# Side-chain substitutions in a minibinder against a Bacillus YopX domain protein

The site on this Bacillus YopX protein domain-containing protein mixes acidic side chains with aromatic rings and exposed loop backbone. A binder must cover the nonpolar surfaces while offering partners to polar groups that would otherwise be solvated by water.

Target sequence: MREIKFRVWDKVHKQFQEGDIIRDYVIGEFVDDPEFEVTQYTGLTDRYGAEIYEGDILRGPKYYESEESTSPVYDQWKVTYKNCSFYLGYSSIEEDLDWIGNECEVVGNVYENPELLEN

Starting binder, a helical design of 65 residues: SPMYLLHKLNRLVFRLKRTDDPGKKEELREEAEAVIEEIEAADLDDEMREEFEKAKEVFYEIISR

Co-folded model of the target and the binder:
Amino acid sequence: MREIKFRVWDKVHKQFQEGDIIRDYVIGEFVDDPEFEVTQYTGLTDRYGAEIYEGDILRGPKYYESEESTSPVYDQWKVTYKNCSFYLGYSSIEEDLDWIGNECEVVGNVYENPELLEN
Amino acid sequence: SPMYLLHKLNRLVFRLKRTDDPGKKEELREEAEAVIEEIEAADLDDEMREEFEKAKEVFYEIISR
């Protein structure tokens, strides 16, 4: 069973709540309050050991431009939760476990860094 | 969906380029060929078509070496 953890975004003060959301708070009060956004830990870490949460933005290798290329083209995707699964872009994180853990890096999240998904 | 299939193809080609084990390369080649066949049968908009043709080009370059 994956470790159950949350982050809670305060939409008014534009910051995450400090402390352990499960241990230090009554989480039901956040879930029901439209001023807060509750986000889930996916159970995965990136290539540097950073924990990956719903709403995070990951940078990872998309493709090589040719067989000769020594460096891939990179892209960035947000982590979403839908259909009872976490997704990174168009596929579930379960399909890409090794690629995420070995090749991807958390570079921000949609709450603090919405600009990272813009070109 | 076409976007899911194209995403899947990109992952397979990325892995194929980085894999040296002959047995694993053959598995990845077969899987990529199956995904290519599925995409060939799908309706793609112009942007997806361009991306697909590029991925195919790289795939065939890799397996020719």
């Amino acid at each position: 069973m994956r470790e159950i953890k949350f982050r809670v975004w305060d939409k008014v003060h534009k910051q995450f709540q400090e402390g352990d959301i499960i241990r230090d708070y009554v989480i039901g009060e956040f879930v029901d309050d439209p001023e807060f956004e509750v986000t889930q830990y996916t159970g995965l870490t990136d290539r540097y050991g950073a924990e990956i949460y719903e709403g995070d933005i990951l940078r990872g290798p998309k493709y090589y431009e040719s067989e000769e290329s020594t460096s891939p083209v990179y892209d960035q995707w947000k982590v979403t939760y839908k259909n009872c699964s976490f997704y990174l872009g168009y596929s579930s994180i379960e399909e890409d476990l090794d690629w995420i853990g070995n090749e991807c890096e958390v570079v921000g999240n949609v709450y603090e860094n919405p600009e990272l998904l813009e070109n | 969906s076409p976007m899911y299939l194209l995403h899947k193809l990109n992952r397979l080609v990325f892995r194929l380029k980085r894999t040296d084990d002959p047995g694993k390369k053959e598995e990845l080649r077969e899987e990529a060929e199956a995904v290519i066949e599925e995409i060939e049968a799908a309706d793609l908009d112009d942007e997806m078509r361009e991306e697909f043709e590029k991925a195919k080009e790289v795939f065939y370059e890799i397996i020719s070496r």

All structures and binding outcomes here are predictions from modeled interfaces, not measurements.

## Glutamate at position 18

With glutamate in place of Arg18, the complex is predicted to form about as readily as with the starting design. This helix 1 position loses its salt bridge to target Glu103 but still hydrogen-bonds to target Tyr64, suggesting that the bridge is dispensable. The starting design remains the running best.

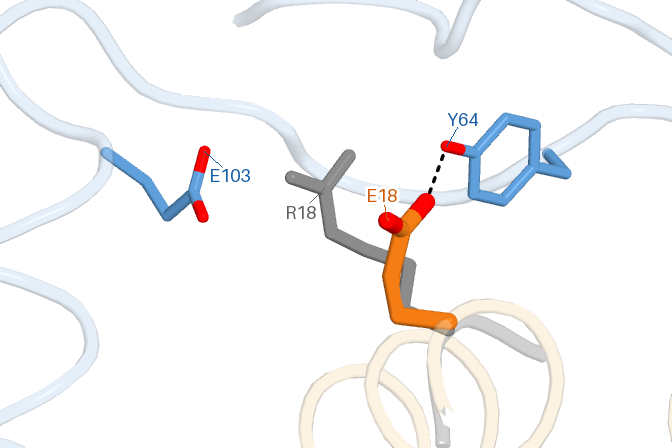
Glutamate (orange) in place of Arg18 (gray), with target Tyr64 and Glu103 (blue). The close-ups each come from a single predicted structure, whose polar contacts are dashed; a bond that most other predictions lack is treated as absent in the text.

## Tyrosine at 14, arginine at 54 and lysine at 61

Tyrosine in place of Phe14, arginine in place of Lys54 and lysine in place of Glu61 yield a tighter predicted binder. Tyr14 keeps the ring's packing against target Pro61, Tyr64, Pro72, Trp99 and Glu103, adding a hydrogen bond to Glu103. On helix 3, Arg54 leaves target Glu65 for Tyr63 and the Tyr64 backbone. Lys61 trades a backbone hydrogen bond to target Glu67 for packing there and a salt bridge to Glu68, while binder Ile62 loses its packing against Glu67.

Positive charge plausibly suits this acidic loop, although the three contributions cannot be separated. All three substitutions are carried forward.

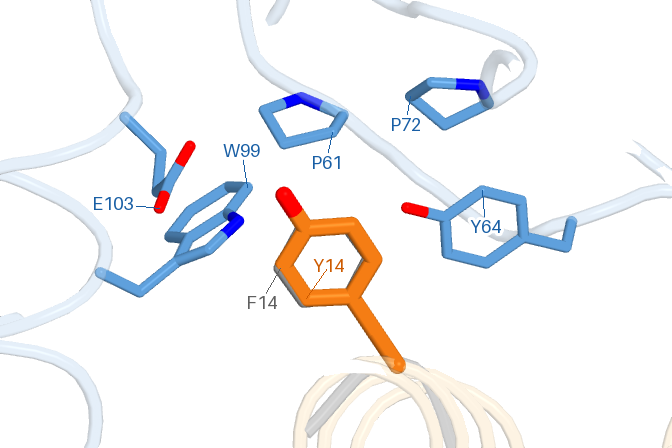
Tyrosine in place of Phe14, with target Pro61, Tyr64, Pro72, Trp99 and Glu103.

## Threonine at position 58

With threonine in place of Val58, predicted affinity falls. Valine on helix 3 rests against target Ser66, whereas threonine only grazes the loop from Tyr64 to Glu67. The two are similar in size, so exchanging a methyl for a hydroxyl probably costs nonpolar packing. Valine stays.

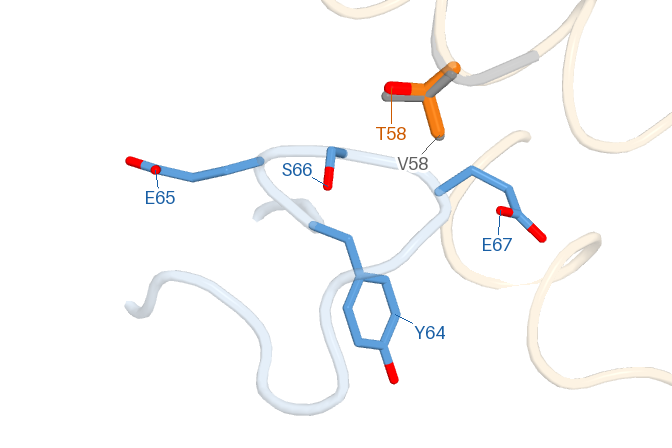
Threonine in place of Val58, beside target Tyr64 through Glu67.

## Phenylalanine at 14, arginine at 51 and serine at 62

Phenylalanine in place of Tyr14, arginine in place of Glu51 and serine in place of Ile62 have a strongly unfavorable predicted effect and are not kept. The variant cannot be placed reliably on the target. Phenylalanine lacks the hydroxyl that bonds to target Glu103, but the starting design accommodates it, and binder Glu51 and Ile62 make only marginal contact beforehand. The contacts do not explain so large a loss.

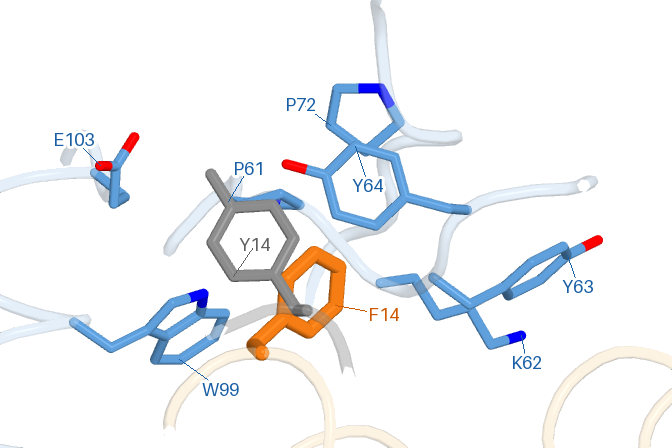
Phenylalanine in place of Tyr14, with target Tyr64, Trp99 and Glu103.

## Glutamate at position 7

With glutamate in place of His7, the complex is predicted to form more readily. Histidine on helix 1 lies against target Tyr90 and hydrogen-bonds to Ser91 and Asp96. Glutamate gives up Asp96 but packs against target Gly89 and Tyr90, bonding to the backbone of Tyr90 and Ser91 and to the Ser91 side chain. Binder Tyr4 also gains contact with Tyr90.

A carboxylate is a good acceptor for backbone amides and hydroxyls, which may explain its success on an acidic target. Glu7 joins the running best.

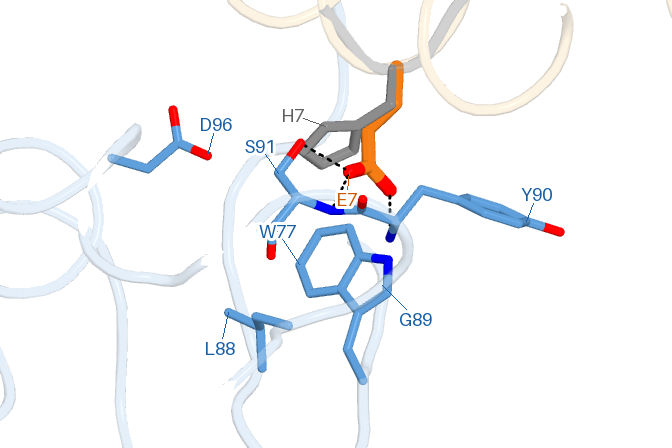
Glutamate in place of His7, with target Gly89, Tyr90, Ser91 and Asp96.

## Glutamine at position 8

Glutamine in place of Lys8 yields a binder predicted to match the running best. Lysine has no persistent target contact, while glutamine hydrogen-bonds to target Ser91. The new bond may merely replace one to water, and the substitution is not retained.

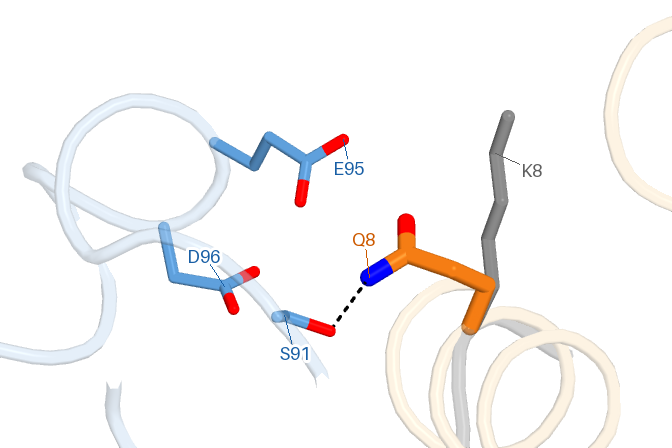
Glutamine in place of Lys8, with target Ser91, Glu95 and Asp96.

## Serine at 4 and leucine at 7 and 54

With serine in place of Tyr4, leucine in place of Glu7 and leucine in place of Arg54, predicted affinity falls sharply. No dependable bound structure emerges. Serine is probably too short to reproduce Tyr4's contacts with target Tyr90, Ser91 and Glu95, and leucine side chains cannot hydrogen-bond to the target backbone. None is kept.

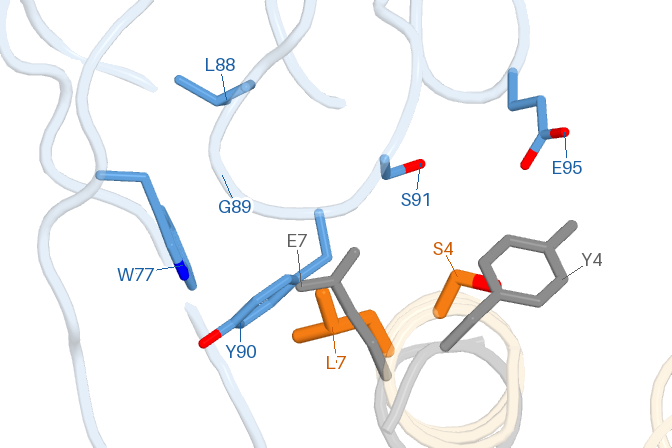
Leucine in place of Glu7 and serine in place of Tyr4, with target Tyr90, Ser91 and Glu95.

## Methionine at 10, tryptophan at 11 and phenylalanine at 14

The predicted effect of methionine in place of Asn10, tryptophan in place of Arg11 and phenylalanine in place of Tyr14 is strongly unfavorable. In the running best, Asn10 touches target Tyr63, and Arg11 lies against target Trp99 while pairing with Asp96. Replacing that charge with a bulky ring may contribute, but the variant's geometry is uncertain. The set is dropped.

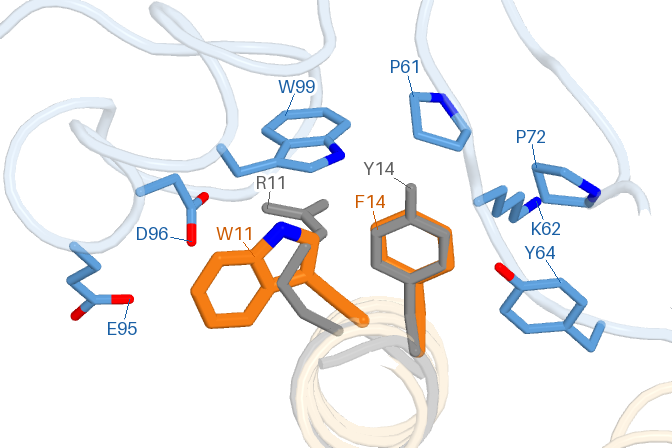
Phenylalanine in place of Tyr14 and tryptophan in place of Arg11, with target Tyr64, Asp96 and Trp99.

## Alanine at 11, glutamine at 14 and leucine at 58

With alanine in place of Arg11, glutamine in place of Tyr14 and leucine in place of Val58, the complex is predicted to form far less readily. Its new contacts cannot be assigned. Alanine removes the charge facing target Asp96, glutamine makes a packing position more polar, and leucine adds bulk where valine meets target Ser66. Any could contribute, and none is retained.

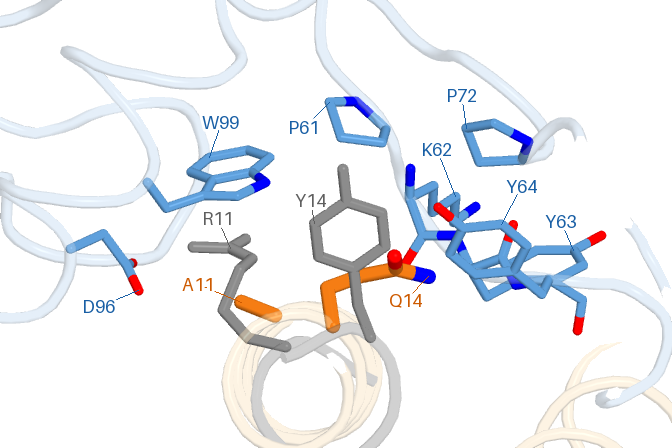
Glutamine in place of Tyr14 and alanine in place of Arg11, with target Tyr64, Asp96 and Trp99.

## Threonine at 3, aspartate at 14 and alanine at 61

Threonine in place of Met3, aspartate in place of Tyr14 and alanine in place of Lys61 yield a much looser predicted binder. Thr3 still touches target Tyr90. Asp14 hydrogen-bonds to target Tyr64 and Trp99 but no longer packs against Pro72, Trp99 or Glu103, and Ala61 loses the bridge to target Glu68. Binder Asn10, Arg11 and Arg54 each lose a contact too. A carboxylate in this largely nonpolar patch near Glu103 is plausibly costly. The running best stands.

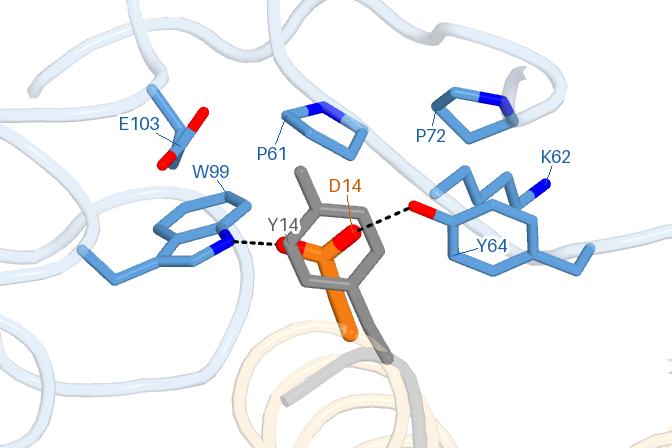
Aspartate in place of Tyr14, with target Pro61, Tyr64, Trp99 and Glu103.

## Leucine at 14 and 62 and serine at 28

With leucine in place of Tyr14, serine in place of Leu28 and leucine in place of Ile62, predicted affinity rises. Leu14 retains only target Pro61 and Tyr64 as partners, while Leu62 settles against target Glu67, which isoleucine only brushes. Position 28, on helix 2, has no steady target contact either way, and binder Lys61 loses its bridge to Glu68.

The contacts do not readily explain the gain, though leucine's strong helix preference may help. All three substitutions are carried forward.

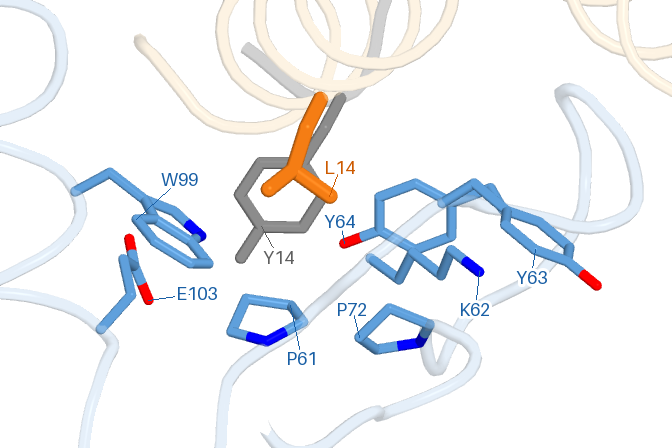
Leucine in place of Tyr14, with target Pro61, Tyr64, Pro72 and Trp99.

## Tyrosine at 14, proline at 18 and lysine at 50

Tyrosine in place of Leu14, proline in place of Arg18 and lysine in place of Glu50 have an unfavorable predicted effect. Tyr14 recovers its earlier contacts, but Pro18 loses arginine's contacts with target Tyr64 and Glu103, and position 50 stays unengaged. Proline may also disturb helix 1, although its effect is not isolated. The set is not kept.

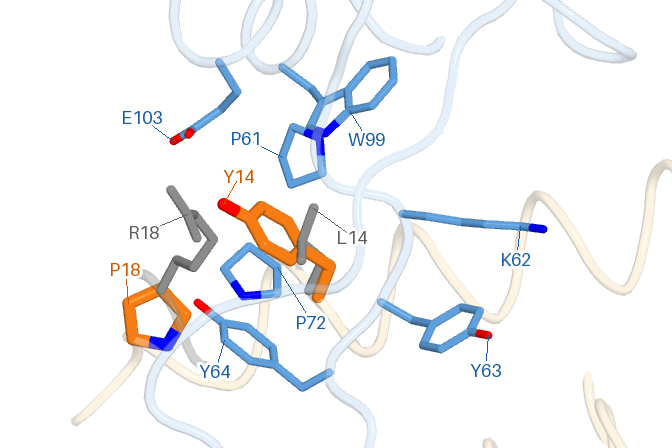
Tyrosine in place of Leu14 and proline in place of Arg18, with target Tyr64, Trp99 and Glu103.

## Valine at position 24

With valine in place of Lys24, the complex is predicted to form about as readily. Lysine on helix 2 only skims target Asp98, and valine has no lasting contact, so little appears to be at stake. Lysine stays.

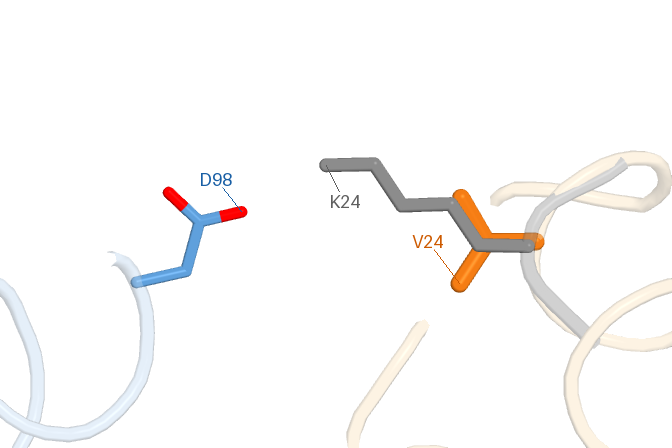
Valine in place of Lys24, with target Asp98.

## Lysine at 11, glutamate at 14 and methionine at 54

Lysine in place of Arg11, glutamate in place of Leu14 and methionine in place of Arg54 yield a far looser predicted binder, with no well-defined placement. Lysine preserves the charge facing target Asp96, but glutamate puts an acid where leucine meets target Pro61 and Tyr64, and methionine cannot donate arginine's hydrogen bond to the Tyr64 backbone. Their shares in the loss are unknown, and all are discarded.

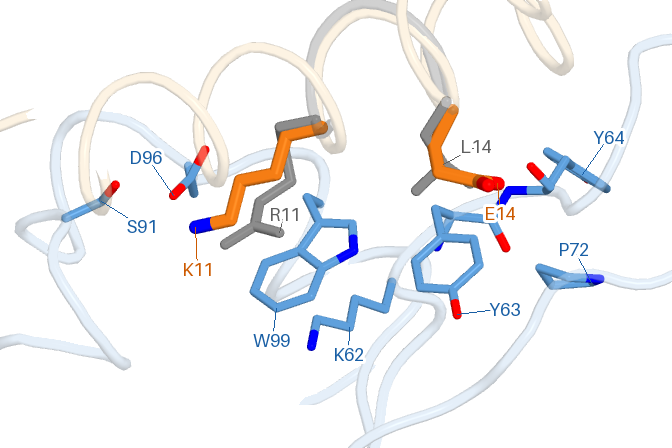
Lysine in place of Arg11 and glutamate in place of Leu14, overlaid on the earlier design's pose, with target Tyr64, Asp96 and Trp99.

## Isoleucine at 7, leucine at 10 and arginine at 17

With isoleucine in place of Glu7, leucine in place of Asn10 and arginine in place of Lys17, predicted affinity falls steeply. The bound arrangement is unresolved. Losing Glu7's hydrogen bonds is a plausible cause, but Asn10's contact with target Tyr63 and Lys17's bonds to the target backbone at Glu67 and Ser69 may also suffer. The running best is unchanged.

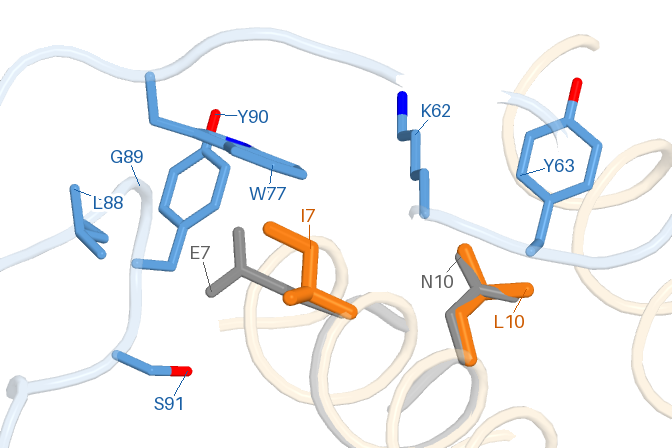
Isoleucine in place of Glu7 and leucine in place of Asn10, overlaid on the earlier design's pose, with target Tyr63, Tyr90 and Ser91.

## Lysine at position 18

The predicted effect of lysine in place of Arg18 is essentially null. Lysine keeps the salt bridge to target Glu103 and loses contact with Tyr64, the converse of glutamate here. Neither interaction seems essential alone. Arginine stays.

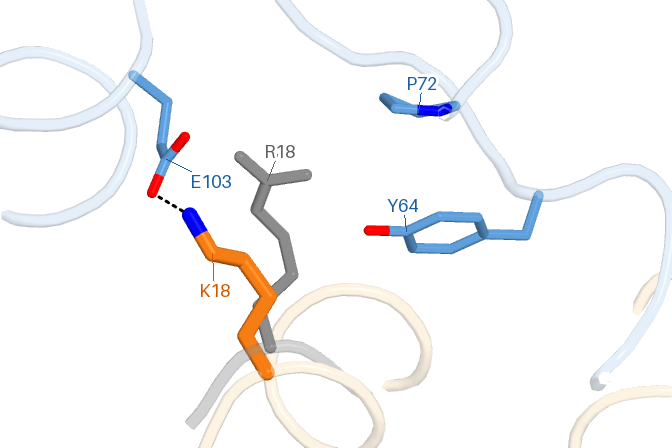
Lysine in place of Arg18, with target Tyr64, Pro72 and Glu103.

## Arginine at 3, tryptophan at 4 and tyrosine at 58

With arginine in place of Met3, tryptophan in place of Tyr4 and tyrosine in place of Val58, the complex is predicted to form far less readily. Arg3 and Trp4 both touch target Tyr90, and Trp4 bonds to its backbone but loses Ser91 and Glu95. Binder Glu7 exchanges packing against target Gly89 for a bond to Trp77. Tyr58 adds contact with target Tyr64, while binder Lys17 loses both backbone bonds. The larger side chains may displace existing interactions, and none is retained.

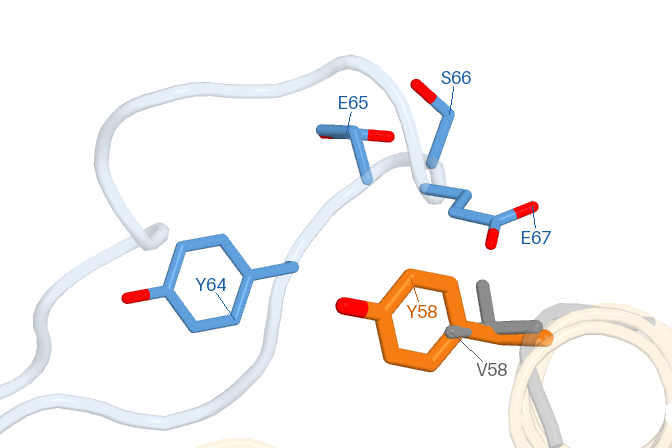
Tyrosine in place of Val58, beside target Tyr64 through Glu67.

## Leucine at 4, tryptophan at 54 and histidine at 58

Leucine in place of Tyr4, tryptophan in place of Arg54 and histidine in place of Val58 yield a much looser predicted binder and are not kept. The model offers no trustworthy complex. Leucine cannot form tyrosine's hydrogen bond to target Glu95, and the two new rings may fit poorly along target Tyr63 through Glu67.

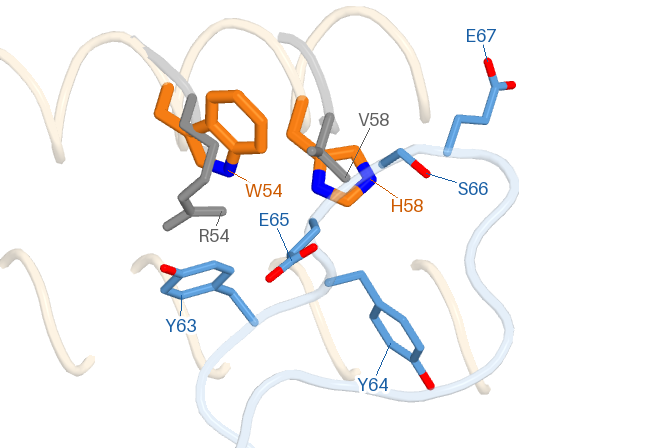
Tryptophan in place of Arg54 and histidine in place of Val58, beside target Tyr63 through Glu67.

## The final design and the target's preferences

The overall best design has glutamate in place of His7, leucine in place of Phe14, serine in place of Leu28, arginine in place of Lys54, lysine in place of Glu61 and leucine in place of Ile62. It is predicted to bind far better than the starting design, with a confidently modeled interface.

Final sequence: SPMYLLEKLNRLVLRLKRTDDPGKKEESREEAEAVIEEIEAADLDDEMREEFERAKEVFYKLISR

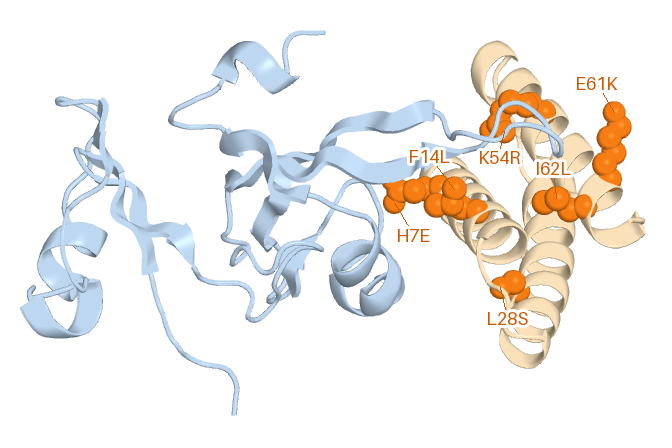
The final complex, with the target pale blue, the binder pale orange and side chains that differ from the start as orange spheres.

On binder helix 1, the predictions favor glutamate at 7, hydrogen-bonded to target Tyr90 and Ser91, the only gain traced to a single substitution. Less directly, they support tyrosine at 4 toward target Glu95, arginine at 11 against Asp96 and Trp99, leucine or tyrosine at 14 against Pro61 and Tyr64, and lysine at 17 toward the loop backbone. Binder Met3 and Asn10 add packing, while positions 8, 18 and 24 tolerate the single substitutions tested.

On helix 3, they favor a small nonpolar valine at 58, accompanied by arginine at 54, lysine at 61 and leucine at 62 along target Tyr63 through Glu67.

They disfavor threonine at 58. On the weaker evidence of combined substitutions, they also argue against bulky residues at 58, nonpolar residues at 7 or 54, acids or glutamine at 14, proline at 18, and replacing binder Tyr4 or Arg11.